# Shaping a nanobody interface with a CHRD domain-containing protein

The target is a CHRD domain-containing protein from Devosia sp., and the sequence used may represent only one domain. Its binding site combines histidine-bearing strands with loops that present aspartates and prolines.

Target sequence: MTRTLLAATAVLAFSAVPALAETLKFSADLKGASEVPPTNSAGTGKLEATLDTDSKVFTWTVTYEGLSGDAIGAHFHAGAKGAAGDVVVPIPDPLASPINGNAKLTDDQITQLKGGGWYLNIHTAKFPDGEIRGQVMAAAM

Starting binder, a 113-residue nanobody: QVQLQESGGGLVQPGGSLRLSCAASGTTISNRALGWYRQAPGKERELVASISSGGRLIYAESVEGRFTISRDNVKNTLYLQMNSLKPEDTAMYYCRDYNSESWGQGTQVTVSS

In silico complex, binder last:
Amino acid sequence: MTRTLLAATAVLAFSAVPALAETLKFSADLKGASEVPPTNSAGTGKLEATLDTDSKVFTWTVTYEGLSGDAIGAHFHAGAKGAAGDVVVPIPDPLASPINGNAKLTDDQITQLKGGGWYLNIHTAKFPDGEIRGQVMAAAM
Amino acid sequence: QVQLQESGGGLVQPGGSLRLSCAASGTTISNRALGWYRQAPGKERELVASISSGGRLIYAESVEGRFTISRDNVKNTLYLQMNSLKPEDTAMYYCRDYNSESWGQGTQVTVSS
């Protein structure tokens, strides 16, 4: 006697839990060795940033010293460590240290940022492709 | 997509003048950081002149007093006026947009007697 068992597939309805508003912290250490191509710059920099998950506002402070000349460009890029990637957020003037700014991010940008998929770099006239660079990583609370 | 096209290069005698043009498309160039670089055979690409988004000018020591960087926002074009040209100015000249990280394809300048 062959009994055919009909498997009932239970469809689990997942209710979307509302995301709680948080302030997420990010940091990056900028150095020439992290650039693509690497530079021999003596410059160093530090990013400290926050993301307000409710407003989607990303706020940054960038400090640096020891560059070969004035900063003439600064950008957040989408790219893994060691890769070159597209500009996602340009940093407007003024670029003198400390650099303060903010931007409202898209959901895709937030996903990239939270996944460690962004880097920050600073350009000078001597290093038009970038002098110092750091991967933007979630910071410990 | 930003594109940059250089023109105005050529063969010139020492002491002569040239004006290079860099026509931009895909963006306006007003209030952007832009620059001119050059590369001679067997050498690294080097800064010639740059203009910051706020209009501050930087020149390489080797060209200061002889070259002038400027932009025309109406024509959406960056210029390099090169006076008192020397054989060591012989190079491929490139336009740079720091914001988009774009390079032009270059225009050759040859200074020979």

All structures and binding changes here come from a computational model that assesses predicted interfaces, not from measurement. Numbering is sequential along each chain and follows no antibody scheme. Each mutant alters the binder and is compared with the incumbent, the best design up to that point.

Initially, the binder's framework residues Tyr37, Leu47 and Trp103 cover target Ala125 and Pro128. CDR2 meets target Asp70 and Asp93, while CDR3 reaches Ile72, His75, His77, His123, Pro128 and Asp129.

## The Ile72 face and its neighbouring aspartates

The first mutant changes alanine 33 to leucine and tyrosine 98 to tryptophan. Ala33 grazes target Ile72, while Tyr98 rests against Ile72 and Pro128 and hydrogen-bonds through its backbone to His75. Following these changes, the complex shows greatly improved predicted binding, and both are carried forward. Leu33 brushes target Ile72, Gly73 and His75, while Trp98 lies against Ile72, His75 and His123 and bonds to the Pro128 backbone. The pose shifts, bringing binder Ser52 and Arg56 onto target Asp93 at the expense of bonds from Ser53 to Asp93, Arg56 to Asp70 and Asn99 to His75. The larger side chains probably fill the interface better, although their contributions cannot be separated.

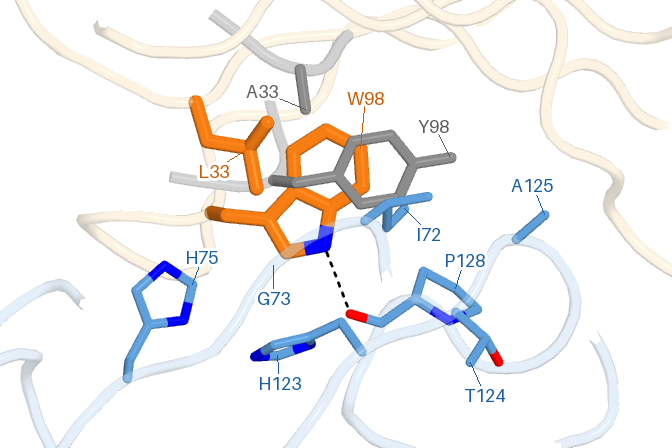
Tyrosine 98 to tryptophan and alanine 33 to leucine near target Ile72, His75, His123 and Pro128, with old side chains gray, new ones orange and target residues blue. These views use one predicted model apiece and draw its polar contacts as dashes; the discussion ignores those that don't recur across predictions.

Next come arginine 56 to lysine and arginine 96 to serine. Arg56 forms a salt bridge with target Asp93 and bonds to the Ile72 backbone, while Arg96 pairs with Asp129 and bonds to the Pro128 backbone. These CDR changes are predicted to weaken binding greatly, and the incumbent stays. No reliable pose emerges. Serine removes a positive charge, and lysine offers fewer hydrogen-bond donors than arginine, so either could be responsible.

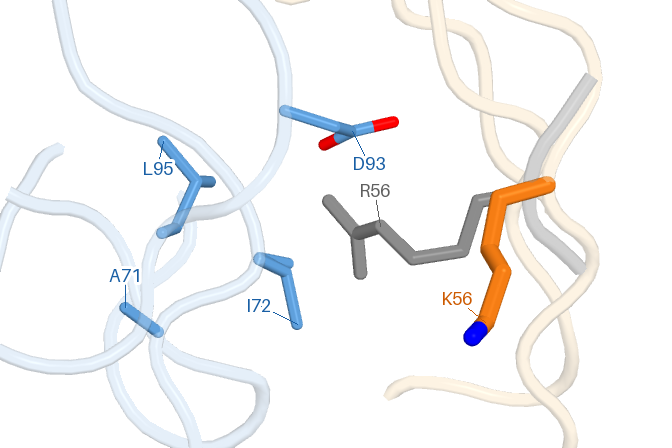
Arginine 56 to lysine, overlaid on the incumbent's pose near target Ile72 and Asp93.

Arginine 56 to isoleucine is paired with glutamate 101 to tyrosine, altering the partner of target Asp93 and a residue that bonds to and leans on His77. Carrying these changes, the modelled complex appears far less stable than the incumbent, and both are dropped. The binder cannot be placed with confidence. Isoleucine cannot form a salt bridge, and tyrosine may crowd the histidine.

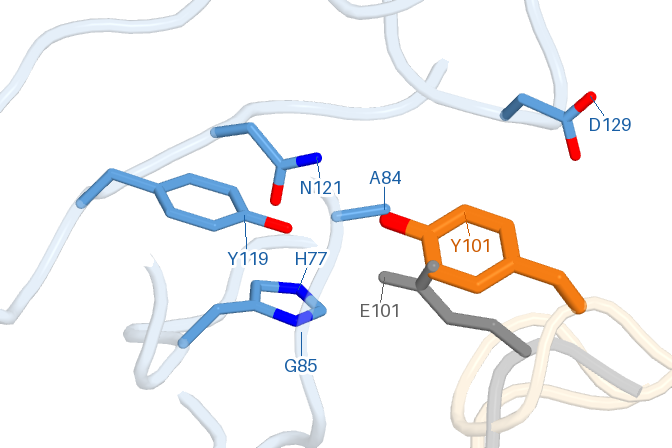
Glutamate 101 to tyrosine near target His77, Gly85 and Tyr119.

Serine 52 to asparagine and arginine 56 to glycine both alter residues bonded to target Asp93. The model suggests that they leave affinity far lower than before, so neither is kept. The pose is again uncertain. Every replacement of Arg56 has fared badly, which suggests that it anchors CDR2, though it is never changed alone.

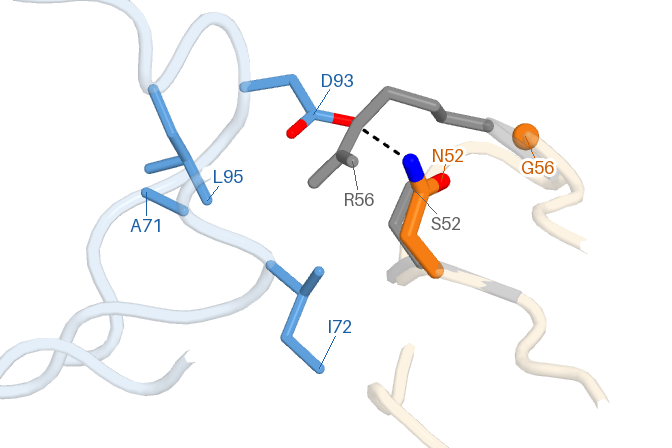
Arginine 56 to glycine and serine 52 to asparagine near target Ile72 and Asp93.

## The histidine surface

The next mutant changes asparagine 99 to aspartate and glutamate 101 to glutamine. Asn99 only skims target Val87 and Pro90, while Glu101 bonds to His77. Following this exchange, the complex shows improved predicted binding, and the mutant becomes the incumbent. Asp99 hydrogen-bonds to target His75, and Gln101 stays against His77 while bonding to the Gly85 backbone. The negative charge in effect moves along CDR3. A carboxylate may suit His75, while an amide, unlike glutamate, can donate a hydrogen bond to a backbone carbonyl.

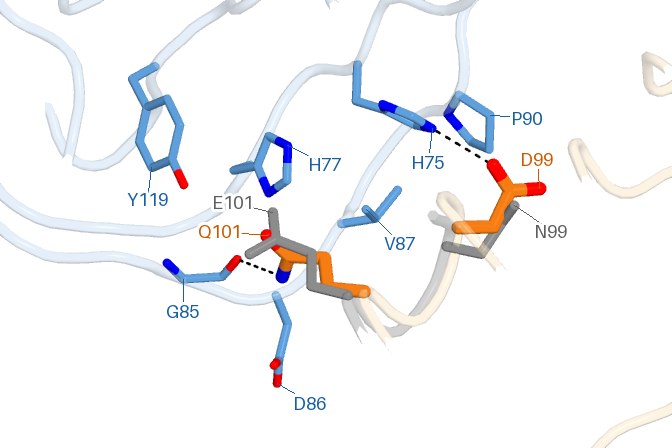
Glutamate 101 to glutamine and asparagine 99 to aspartate near target His75, His77 and Gly85.

Serine 53 to tyrosine is combined with tryptophan 98 to tyrosine. Ser53 grazes target Pro92, whereas Trp98 contacts Ile72, His123 and the Pro128 backbone. These CDR changes are expected to weaken binding sharply and are discarded. Tyr53 bonds to target His75 and rests on Pro90. Tyr98 contacts His123 and Pro128 but loses Ile72 and the backbone bond, and binder Tyr37 no longer lies against Ala125. The new CDR2 contacts may not compensate for the smaller ring at 98, or may themselves disturb the fit.

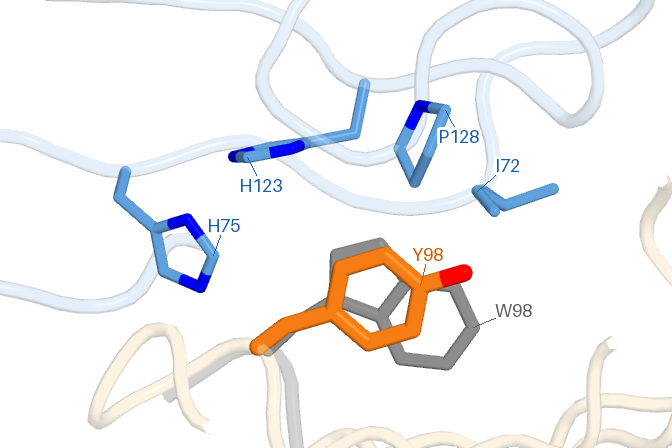
Tryptophan 98 to tyrosine near target Ile72, His123 and Pro128.

## The rim formed by CDR1 and CDR2

Isoleucine 29 to leucine accompanies isoleucine 58 to threonine. Ile29 has no persistent target contact, while Ile58 lies against target Ile72. Carrying both, the modelled complex appears less stable than the incumbent, which is retained. Neither new residue holds a contact. The lost hydrophobic pairing could matter, as could an indirect effect within CDR1.

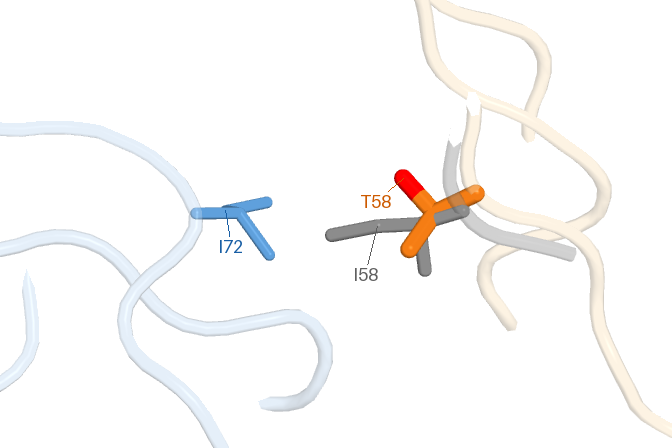
Isoleucine 58 to threonine beside target Ile72.

Isoleucine 58 to threonine returns with leucine 57 to threonine, at a position with no regular target partner. The model suggests that this pair leaves affinity about where it was, and the incumbent stands. Thr57 remains out of contact and Thr58 brushes target Ile72. Elsewhere, binder Leu33 settles on Ile72, Leu47 on Pro128, and Ser53 bonds to the Asp93 backbone, while Tyr37 releases Ala125 and Arg56 lies less closely against Asp93. Close packing at 58 therefore seems dispensable, at least in this combination.

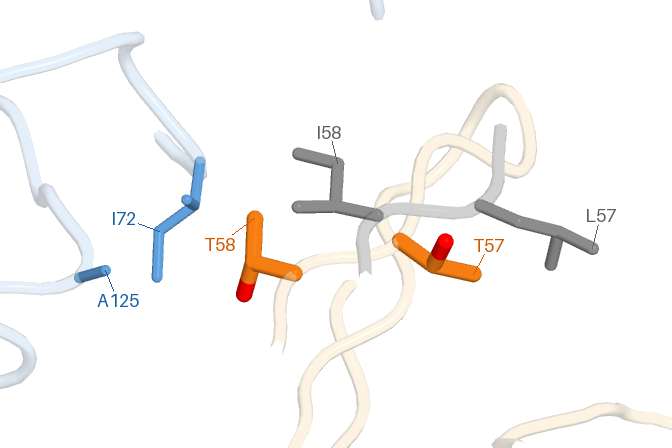
Isoleucine 58 to threonine and leucine 57 to threonine, with target Ile72 and Ala125.

Isoleucine 29 to leucine is now joined to leucine 57 to threonine, so neither original residue engages the target. Following these changes, the complex shows impaired predicted binding, and they are set aside. The new residues also stay clear, and the surrounding contacts rearrange as in the previous mutant, so contacts do not explain the difference. Leu29 is the common suspect in this mutant and the earlier one that carried it.

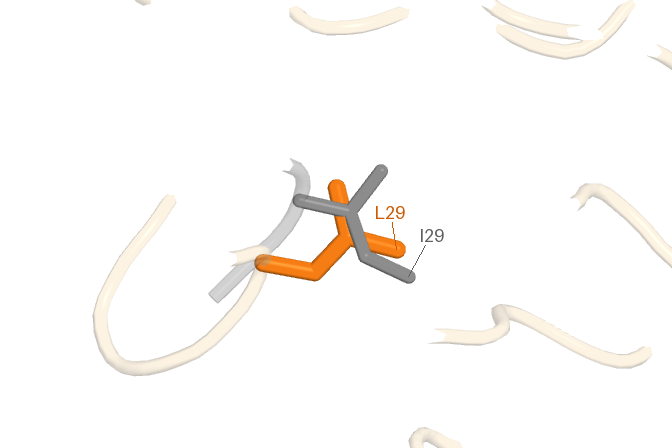
Isoleucine 29 to leucine, with no target residue close enough to draw.

Arginine 32 to lysine with leucine 57 to threonine likewise alters residues without lasting target contacts. The pair is predicted to weaken binding and is not adopted. Neither replacement engages the target, and the same rearrangement recurs, again leaving the loss unexplained. CDR1 may matter through its conformation.

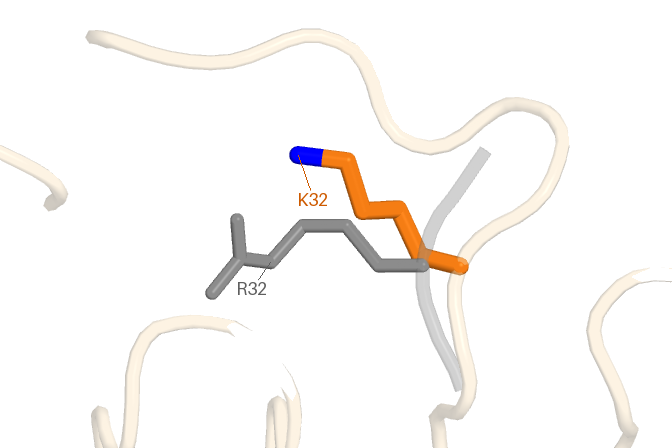
Arginine 32 to lysine, with no target residue near enough to show.

## Around His75, Asp93 and Pro128

Leucine 33 to phenylalanine and aspartate 99 to tyrosine alter a residue that skims target Ile72, Gly73 and His75 and one that bonds to His75. Carrying them, the modelled complex appears far less stable than the incumbent, which remains. No dependable pose is found. The added rings may overfill the space around His75, and the carboxylate is gone.

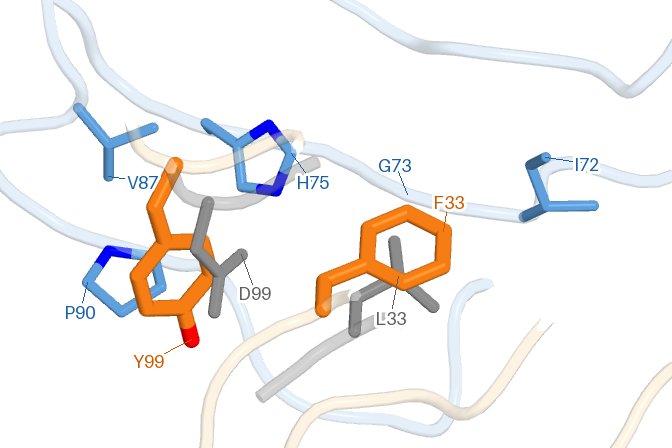
Aspartate 99 to tyrosine and leucine 33 to phenylalanine near target Ile72, His75 and Pro90.

Serine 52 to aspartate and aspartate 99 to tryptophan replace the hydrogen-bond partners of target Asp93 and His75, respectively. The model suggests that affinity falls far below the incumbent's, and both are rejected. The binding geometry is unresolved. Binder Asp52 would probably repel target Asp93, while tryptophan again puts bulk where a small polar group served.

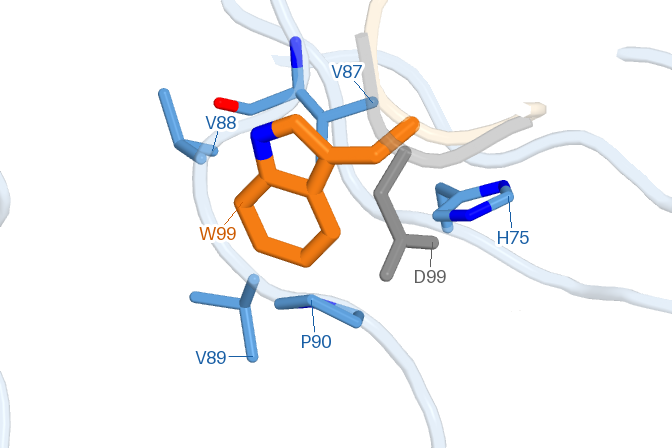
Aspartate 99 to tryptophan, superimposed on the incumbent's pose near target His75, Val87 and Pro90.

Leucine 33 to tryptophan and tryptophan 98 to tyrosine both alter neighbours of target Ile72, with Trp98 also reaching His123 and Pro128. Following these changes, predicted binding is severely impaired, and the incumbent is kept. The model settles on no convincing arrangement. A large ring at 33 apparently cannot substitute for the one at 98, and may itself obstruct the approach.

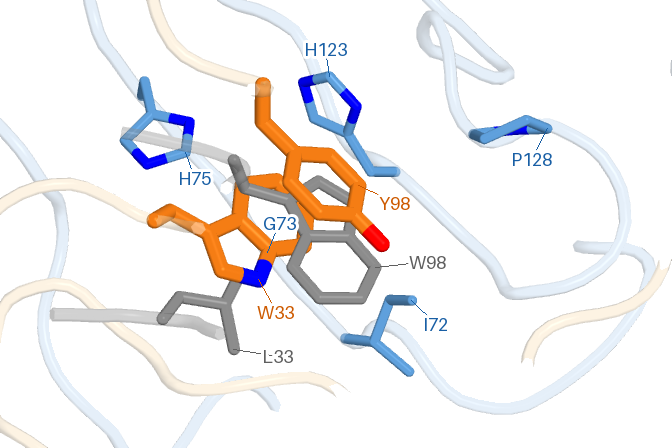
Tryptophan 98 to tyrosine and leucine 33 to tryptophan near target Ile72, His75 and His123.

Serine 53 to tryptophan comes with glutamine 101 to aspartate. Ser53 lightly touches target Pro92, and Gln101 contacts His77 and Gly85. These CDR changes are computed to weaken binding greatly and go no further. Trp53 spreads over target Pro90, Ile91 and Pro92, but Asp101 loses contact, plausibly because it is too short. Among other shifts, binder Gly54 bonds to Asp93 and Tyr37 leaves Ala125. As with tyrosine at 53, extra aromatic contact does not ensure a better design.

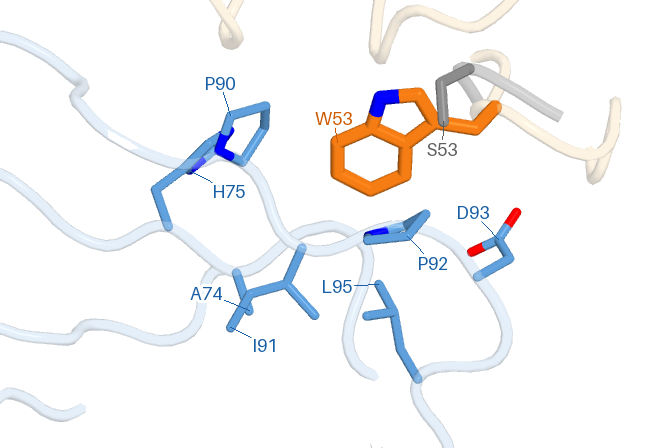
Serine 53 to tryptophan near target Pro90, Ile91 and Pro92.

Serine 52 to alanine and arginine 96 to lysine alter the hydrogen-bond partner of target Asp93 and the residue linking Asp129 with the Pro128 backbone. Carrying them, the modelled complex appears much less stable, so the incumbent holds. Ala52 merely grazes Asp93, and Lys96 keeps the salt bridge but loses the backbone bond. Preserving charge is insufficient here, probably because the lost hydrogen bonds help position the binder.

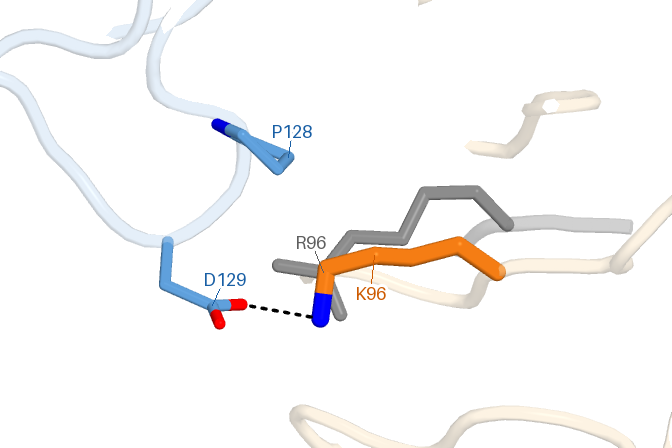
Arginine 96 to lysine beside target Pro128 and Asp129.

Arginine 96 to methionine and tryptophan 98 to serine alter residues that both bond to the target Pro128 backbone, and that also contact Asp129 and the Ile72–His123 surface, respectively. The model suggests that affinity ends far lower than before, and neither is retained. Met96 rests on Pro128 and Asp129 without a salt bridge, and Ser98 keeps only the backbone bond. Binder Leu33 closes on Ile72, His75 and His123, but Gln101 loses His77 and Gly85. Leucine's added contact seems unable to offset the missing ring and charge.

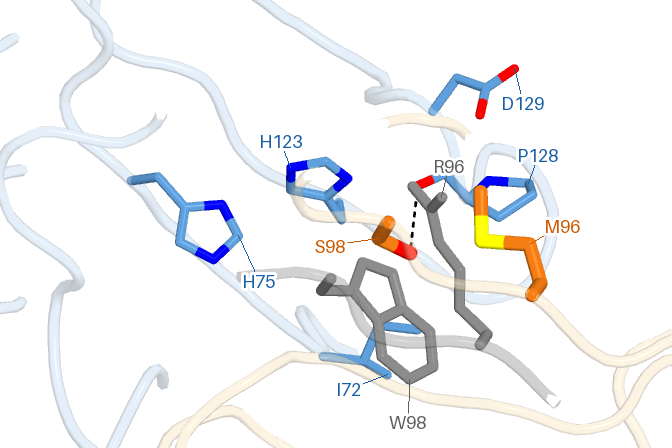
Tryptophan 98 to serine and arginine 96 to methionine near target Ile72, His123, Pro128 and Asp129.

Serine 52 to glycine and glutamine 101 to glycine remove side chains that meet target Asp93 and the His77–Gly85 region. Following these changes, the complex shows greatly impaired predicted binding, and the incumbent is unchanged. Gly52 only brushes Asp93, and Gly101 makes no lasting contact. Lost hydrogen bonds and added loop flexibility are both plausible causes.

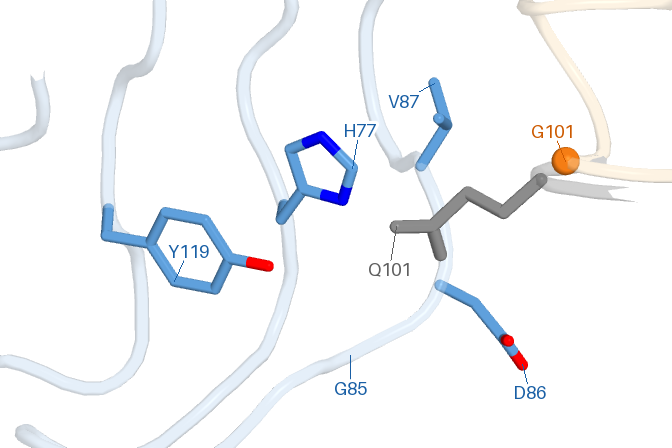
Glutamine 101 to glycine near target His77 and Gly85.

## What the target asks of a binder

The best design overall carries alanine 33 to leucine, tyrosine 98 to tryptophan, asparagine 99 to aspartate and glutamate 101 to glutamine. Its interface is modelled with confidence, and its predicted binding is far better than that of the starting nanobody.

Final sequence: QVQLQESGGGLVQPGGSLRLSCAASGTTISNRLLGWYRQAPGKERELVASISSGGRLIYAESVEGRFTISRDNVKNTLYLQMNSLKPEDTAMYYCRDWDSQSWGQGTQVTVSS

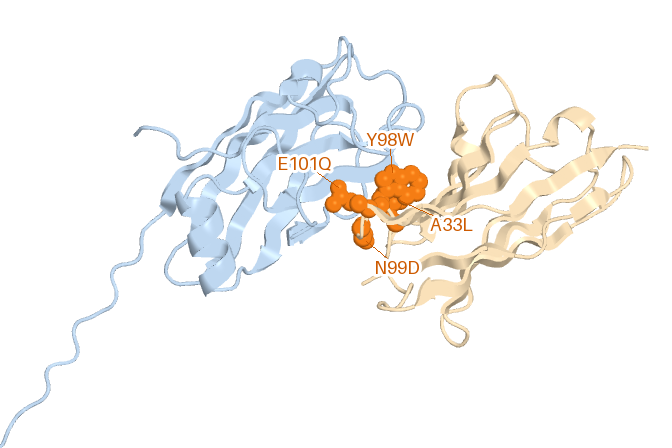
The whole final complex, with the target pale blue, the binder pale orange and side chains that differ from the start as orange spheres.

Because the changes came in pairs, preferences at individual positions remain inferences. The predictions favor tryptophan at binder position 98 against target Ile72 and His123, with a moderately sized leucine at 33. They favor arginines at 56 and 96 opposite target Asp93 and Asp129, and a small hydroxyl at 52 for Asp93. Along the histidines, they favor aspartate at 99 for His75 and glutamine at 101, long enough to reach His77 and Gly85. Framework Tyr37, Leu47 and Trp103, never varied, supply hydrophobic cover for target Ala125 and Pro128, while binder positions 57 and 58 appear more tolerant.

The predictions disfavor aromatic bulk at binder positions 33, 53, 99 and 101, negative charge at 52, smaller residues at 98 and 101, and replacement of either anchoring arginine, even by lysine. They also suggest leaving Ile29 and Arg32 of CDR1 intact, although neither holds a contact with the target.